Minibinder variants against a pyrin domain-containing protein

A phenylalanine, set on a helix beside a histidine, is the most distinctive residue of the site studied on this target, a pyrin domain-containing protein from Percomorphaceae. All structures and binding outcomes here came from computation, not from experiment.

Target sequence: MSHMLSTDQTINILDDLSKVDLKTFIFHLRLHTESKRKPISQSKLEDKDSMDIAKLMTAHYGSKGVPQVAIQILKEINQLPLARQLEERISK

Starting design, a 92-residue minibinder: SLARAQRRFAEIKDRVVARSRELLRQVDELGADDAETRSQRIMLTRILRVFSPAGAEDYTPGFMDDLLFARDKLPEIQRFIERKRAEQAAAQ

A model of the two together, with the target as the first chain:
Amino acid sequence: MSHMLSTDQTINILDDLSKVDLKTFIFHLRLHTESKRKPISQSKLEDKDSMDIAKLMTAHYGSKGVPQVAIQILKEINQLPLARQLEERISK
Amino acid sequence: SLARAQRRFAEIKDRVVARSRELLRQVDELGADDAETRSQRIMLTRILRVFSPAGAEDYTPGFMDDLLFARDKLPEIQRFIERKRAEQAAAQ
Repeated sequence: MSHMLSTDQTINILDDLSKVDLKTFIFHLRLHTESKRKPISQSKLEDKDSMDIAKLMTAHYGSKGVPQVAIQILKEINQLPLARQLEERISK
Repeated sequence: SLARAQRRFAEIKDRVVARSRELLRQVDELGADDAETRSQRIMLTRILRVFSPAGAEDYTPGFMDDLLFARDKLPEIQRFIERKRAEQAAAQ
């Protein structure tokens, strides 16, 4: 049985955000910092769709980090159903 | 010019930081711990963490865009606080 990549699952979840909610997600993503990493530059995030955002997150955090960062940000922006959905998809 | 952009950035940053501190105090005074209220607190805390260093030495066009996005969120947070206060008053 084939499994979707965690980045594909992240793309699907981000596609459910409204335009306003995606902009809020991107703002938190741009300013999100793990202790030893630079934020993703704003020019890389301007006018991007969910697939482009997931690609940039993969380049910055690695494919294993993408859903974890996305879950954290979804919780921060009060998108708890989507955060739970993404948690469930990557845990199985 | 660069100097004019830096001066404008520092002026806007000072205003955003001051307003964010005031709004954070008001969010804390709500005494609410629901997810929507926590989301506002996280937004304000992140704004304060990122923009608290005074001055313009960290200016870039991308960082200015982040600052303007943050500024535009503050009226939304104020409206949230007003709505929450009205809900609390009605519950008495």

On binder helix 2, Ser39, Ile42 and Arg46 met target Glu76, while Met43, Arg46 and Val50 together covered target Phe27, His28 and Leu31. On helix 3, Asp66 paired with target Arg30, Phe69 and Ala70 lay against target Phe27, and Lys73 hydrogen-bonded to target Thr24. Each variant changed the best binder so far, called the working design.

Variant 1. With p.Ser20Ala, p.Ile42Ser and p.Arg46Lys, predicted binding was weaker. Binder position 20, on helix 1, made no lasting contact in either form. The small Ser42 only grazed target Glu76, where isoleucine had packed. Lys46 kept the salt bridge to that glutamate, but the pose shifted and binder Ser39 lost its hydrogen bond. Reduced contact around target Glu76 may explain the result.

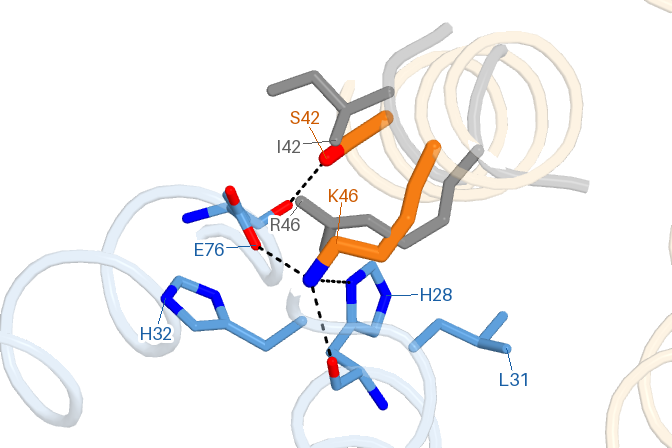
Changes p.Arg46Lys and p.Ile42Ser, old side chains gray and new ones orange, with target His28, Leu31, His32 and Glu76 in blue. In every panel, a dashed line is a polar contact in that particular model; a bond that most other predictions lack is treated as absent in the text.

Variant 2. The pair p.Ile42Ala and p.Arg46Leu ranked far worse. The binder could not be placed reliably, so its new contacts were unknown. Alanine offers less packing surface than Ile42, and leucine cannot reproduce the salt bridge from Arg46 to target Glu76 or its hydrogen bond to target His28.

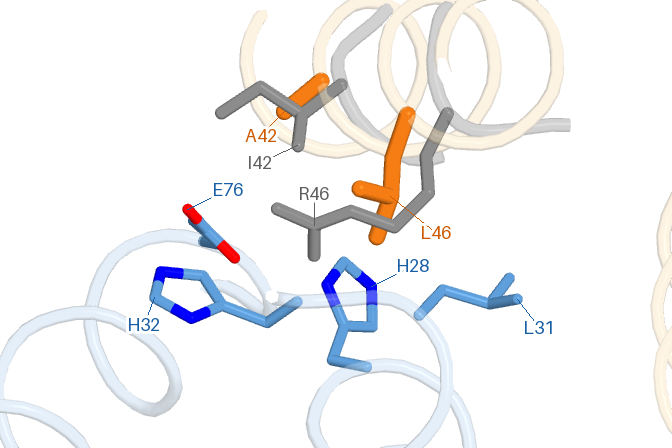
Changes p.Arg46Leu and p.Ile42Ala near target His28, Leu31 and Glu76.

Variant 3. After p.Met43Gln and p.Asp66His, predicted affinity fell sharply, and no dependable pose emerged. Glutamine put a polar amide where methionine had covered target Phe27 and His28, and histidine removed the negative charge facing target Arg30. Either could have contributed.

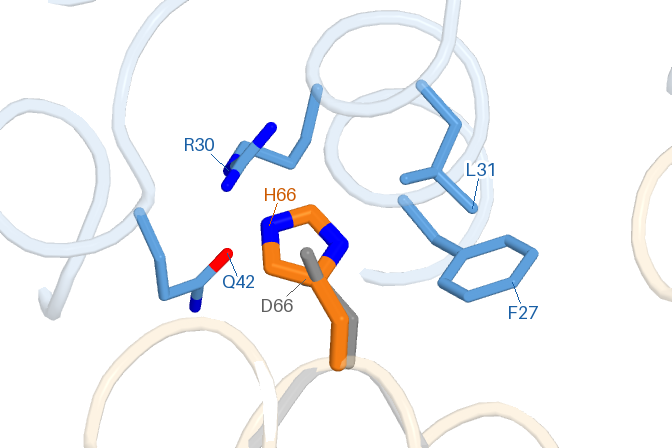
Change p.Asp66His, overlaid on the earlier pose, near target Arg30 and Leu31.

Variant 4. Combining p.Met43Arg and p.Lys73Glu gave a much poorer predicted binder, with an uncertain position on the target. A charged arginine probably suited the ring of target Phe27 less well than methionine had, while Glu73 reversed the charge of the residue that had bonded to target Thr24.

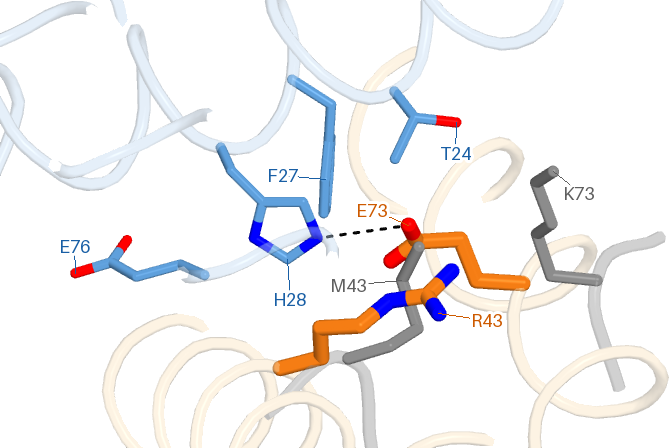
Changes p.Met43Arg and p.Lys73Glu with target Thr24, Phe27, His28 and Glu76.

Variant 5. With p.Ile42Ser, p.Phe63Leu and p.Asp66Gln, predicted binding was stronger, and this became the working design. In a shifted pose, Ser42 hydrogen-bonded to target His28, and binder Ser39 switched to target Thr24. Gln66 traded the salt bridge with target Arg30 for hydrogen bonds to the backbone of target Arg30 and His32, also resting against Leu31 and Pro39. An amide can both donate and accept hydrogen bonds, which plausibly suited this backbone. Leu63, on helix 3, only brushed target Thr33. Ser42 had also appeared in variant 1, so its value may depend on the pose.

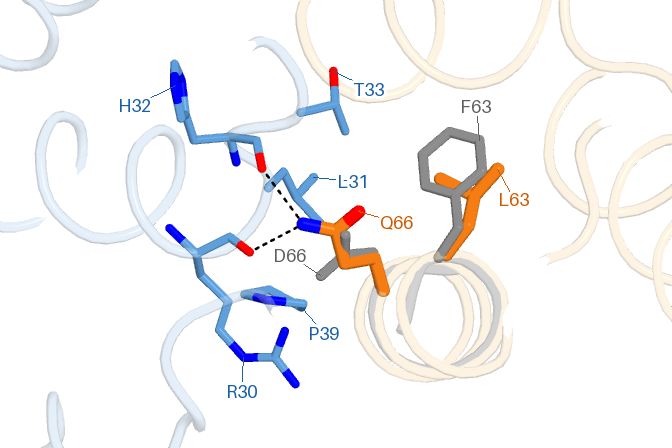
Changes p.Asp66Gln and p.Phe63Leu, with the old binder overlaid on the new pose, near target Arg30, His32, Thr33 and Pro39.

Variant 6. Predicted affinity rose sharply with p.Glu36Met and p.Arg46Lys, and both were carried forward. On helix 2, Met36 packed against target Val20, which glutamate had scarcely reached. Lys46 retained arginine's packing on target His28 and Leu31 and its salt bridge to Glu76, but lost a hydrogen bond to the Leu31 backbone. The new hydrophobic contact seemed the likelier source of the gain, although neither change was tested alone.

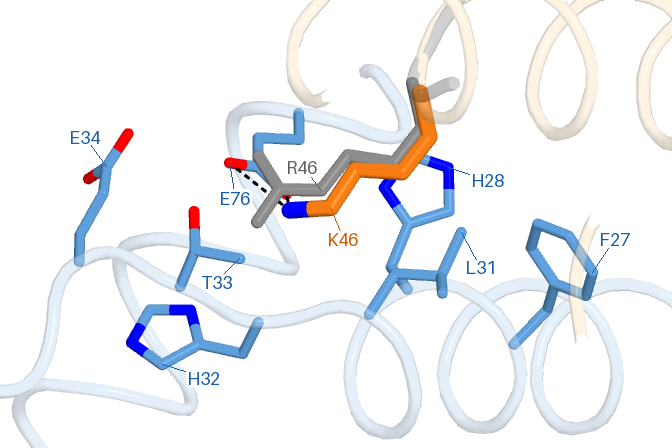
Change p.Arg46Lys among target residues including His28, Leu31 and Glu76.

Variant 7. The set p.Met43Gln, p.Asp65Glu and p.Phe69Lys was far inferior by the score and yielded no trustworthy pose. Binder Met43 and Phe69 had both covered target Phe27, and both became polar. Lys69 may also have been repelled by target Arg30, the salt-bridge partner of binder Asp65 on helix 3.

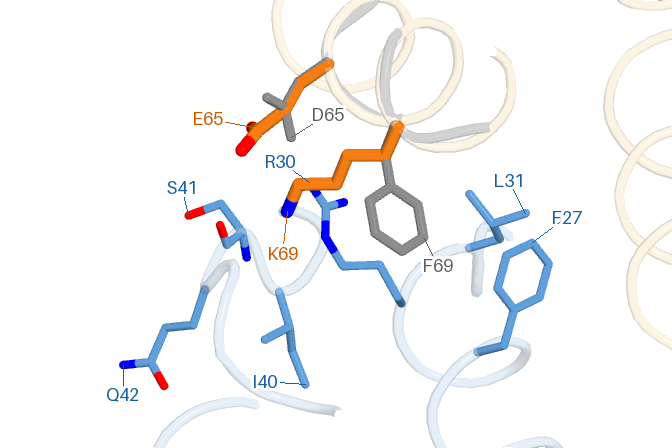
Changes p.Phe69Lys and p.Asp65Glu, overlaid on the earlier pose, near target Phe27, Arg30 and Gln42.

Variant 8. Together, p.Gly62Trp and p.Phe69Glu ranked worse. Trp62, on helix 3, gained packing against target Lys38 and Pro39. Glu69 formed a salt bridge with target Arg30 but gave up phenylalanine's contacts with target Phe27 and Leu31. Binder Asp65 lost its own bridge, and Gln66 its bond to target His32, so the losses apparently outweighed the gains.

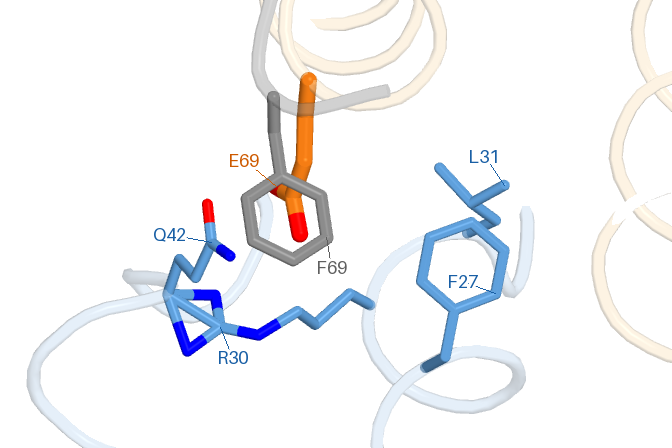
Change p.Phe69Glu beside target Phe27, Arg30, Leu31 and Gln42.

Variant 9. The set p.Asp28Glu, p.Arg49Glu and p.Phe69Thr was superior by the score and became the working design. Thr69 left target Phe27 and Leu31, stayed against Arg30 and hydrogen-bonded to Gln42, a plausible advantage of a small hydroxyl-bearing side chain. Binder position 28, on helix 1, remained without stable contact. On helix 2, Glu49 put a like charge near target Glu76, where arginine had packed, and binder Asp65 lost its salt bridge. The contacts therefore explained the gain only in part.

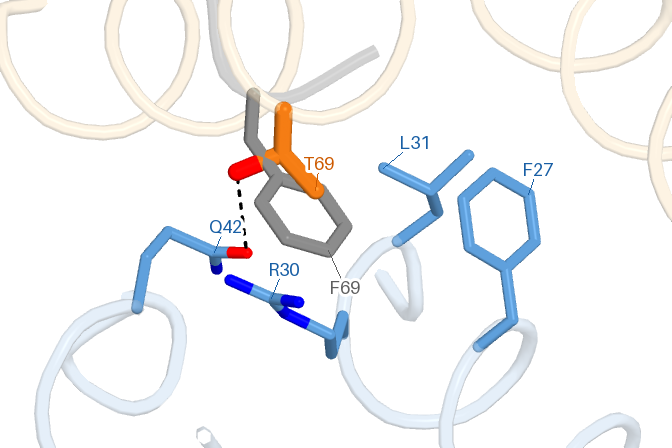
Change p.Phe69Thr beside target Phe27, Arg30, Leu31 and Gln42.

Variant 10. With p.Leu63Phe and p.Ala70Lys, predicted binding was much weaker, and the modelled complex was unreliable. Ala70 had lightly touched target Phe27 and Leu31, and a long, charged lysine probably fitted that hydrophobic spot poorly. The return to phenylalanine at binder position 63 could not be judged separately.

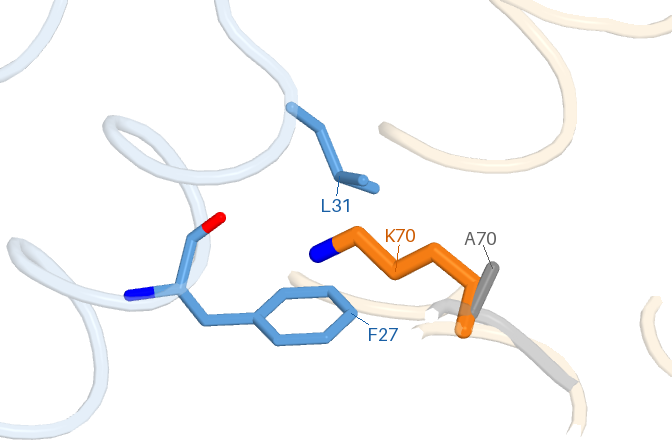
Change p.Ala70Lys, overlaid on the earlier pose, near target Phe27 and Leu31.

Variant 11. Introducing p.Ser42Leu, p.Gln66Phe and p.Lys73Tyr made a far poorer predicted binder, with no credible pose. Leucine and phenylalanine lack the side-chain groups that had hydrogen-bonded to target His28 and to the backbone of Arg30 and His32, a likely cost. Tyrosine replaced a lysine that had lain against target Phe27.

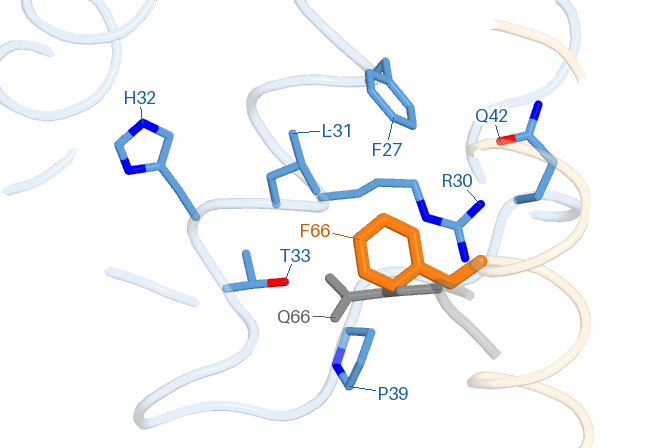
Change p.Gln66Phe near target Arg30, Leu31, His32 and Pro39.

Variant 12. The changes p.Leu63Ile, p.Asp65Asn and p.Ala70Val ranked far worse and left the pose unresolved. All three original residues had made only glancing contacts, which did not explain so large a drop. Isoleucine and valine branch near the backbone and may have suited helix 3 less well.

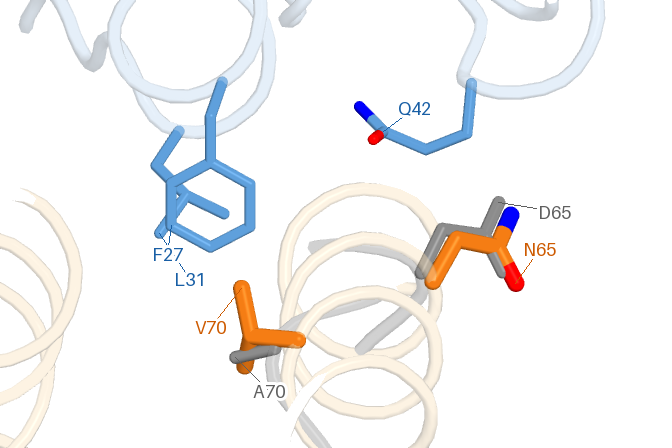
Changes p.Ala70Val and p.Asp65Asn, overlaid on the earlier pose, near target Phe27, Leu31 and Gln42.

Variant 13. After p.Met36Lys, p.Phe51Gln and p.Leu63Tyr, predicted affinity fell steeply, with no secure placement. Met36 had packed against target Val20, and Phe51, also on helix 2, against target Leu31. Making both polar probably cost more than altering the peripheral Leu63.

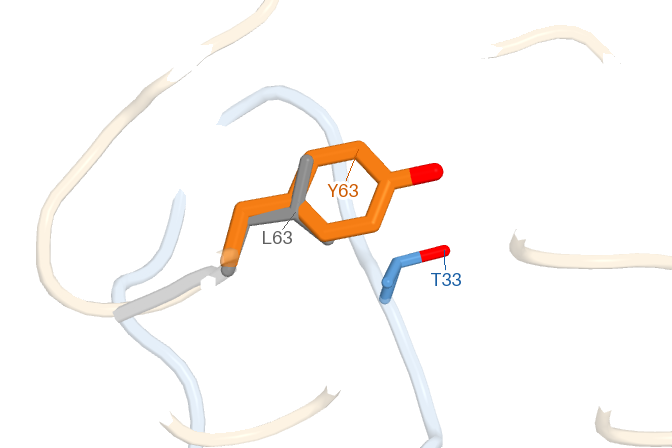
Change p.Leu63Tyr, overlaid on the earlier pose, beside target Thr33.

Variant 14. The combination of p.Met43Thr, p.Gln66Val and p.Ala70Phe was far inferior by the score. Without a dependable pose, the causes could only be inferred. Threonine may have fallen short of target Phe27, valine lacked glutamine's hydrogen-bonding amide, and phenylalanine may have crowded target Phe27 and Leu31.

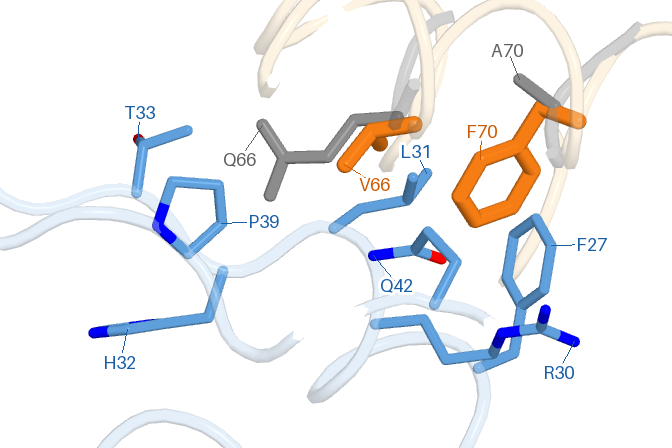
Changes p.Gln66Val and p.Ala70Phe, overlaid on the earlier pose, near target Phe27, Arg30, Leu31 and His32.

Variant 15. Restoring three starting residues through p.Met36Glu, p.Glu49Arg and p.Thr69Phe made predicted binding much weaker. Arg49 formed a salt bridge with target Glu76, and Phe69 regained target Phe27 and Leu31. However, Glu36 hardly reached target Val20, the hydrogen bond to target Gln42 disappeared, and binder Lys46 no longer packed against target Glu76. Together with variant 6, this pointed to Met36 as important, without isolating it.

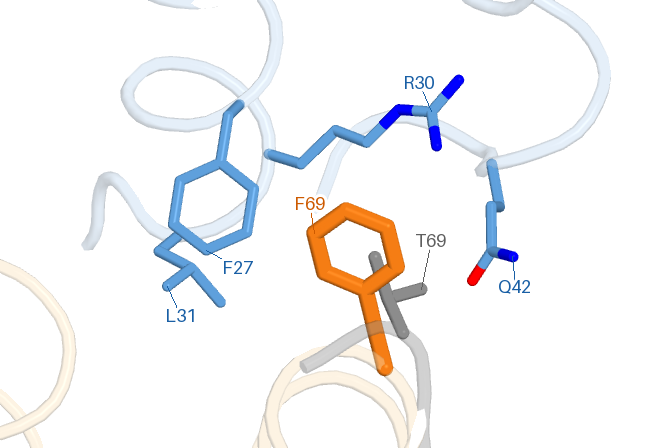
Change p.Thr69Phe beside target Phe27, Arg30, Leu31 and Gln42.

Variant 16. The pair p.Gln66Ala and p.Ala70Leu ranked far worse, and the binder's position was uncertain. Alanine could not supply glutamine's bonds to the backbone of target Arg30 and His32, and leucine added bulk beside target Phe27 and Leu31, where room may have been limited.

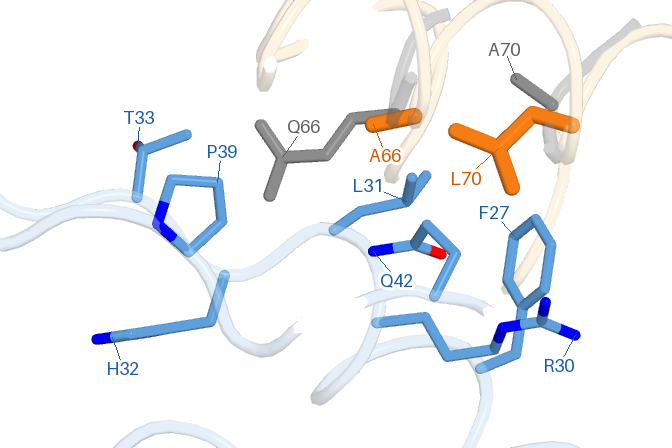
Changes p.Gln66Ala and p.Ala70Leu, overlaid on the earlier pose, near target Phe27, Arg30, Leu31 and His32.

Variant 17. With p.Ser39Ala and p.Gln66Glu, predicted affinity fell greatly, and no reliable complex emerged. Alanine removed the hydroxyl that had bonded to target Thr24. Glutamate resembles glutamine in shape, but its charged side chain cannot donate hydrogen bonds to backbone carbonyls. Lost polar contacts were a likely cause.

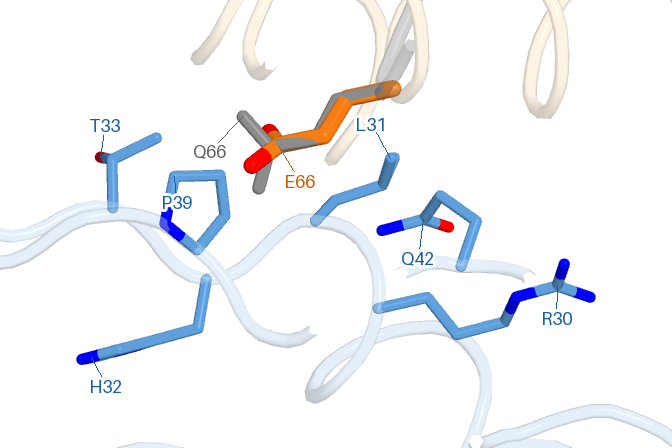
Change p.Gln66Glu, overlaid on the earlier pose, near target Arg30, His32 and Pro39.

Variant 18. Combining p.Met43Gln and p.Asp65Thr gave a poorer predicted binder. Gln43 still lay against target Phe27, and Thr65 packed on target Gln42, which aspartate had only grazed. No lost contact accounted for the decline, though an amide may be a less favorable partner than methionine for the aromatic ring.

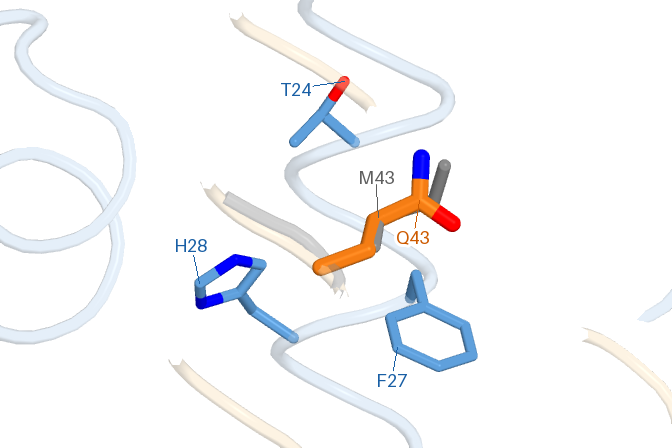
Change p.Met43Gln beside target Thr24, Phe27 and His28.

The best design overall was variant 9, which ranked far better than the start and had a confidently predicted interface. It carried p.Asp28Glu, p.Glu36Met, p.Ile42Ser, p.Arg46Lys, p.Arg49Glu, p.Phe63Leu, p.Asp66Gln and p.Phe69Thr.

Final design: SLARAQRRFAEIKDRVVARSRELLRQVEELGADDAMTRSQRSMLTKILEVFSPAGAEDYTPGLMDQLLTARDKLPEIQRFIERKRAEQAAAQ

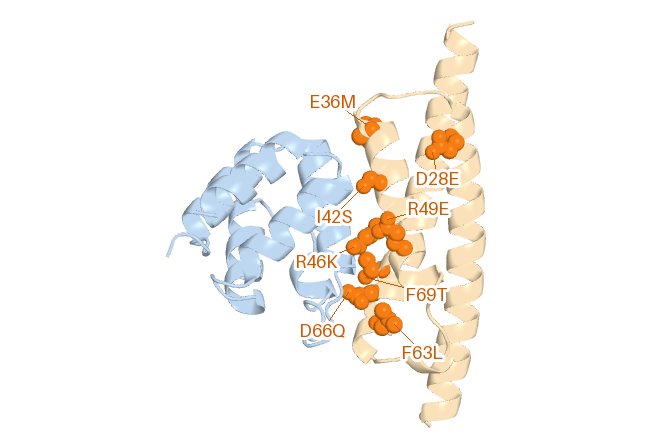
The whole final complex, with the target pale blue, the binder pale orange and side chains that differ from the start as orange spheres.

The predictions favored hydrophobic packing framed by neutral hydrogen-bonding residues, although changes always came in groups and single-position preferences remained inferences. On binder helix 2, they favored methionine at 36 against target Val20, Met43 and Ile47 against target Phe27, and Phe51 against target Leu31. Small serines at 39 and 42 bonded to target Thr24 and His28, and a positive Lys46 paired with target Glu76. On helix 3, they favored glutamine at 66 for the backbone of target Arg30 and His32, threonine at 69 for target Gln42, a small alanine at 70, and Lys73 lying against target Phe27.

The predictions disfavored variants that put polar or charged residues at binder positions 36, 43 or 51, enlarged Ala70, removed the positive charge at 46, or replaced Gln66. Added salt bridges did not rescue variants that gave up packing and hydrogen bonds elsewhere.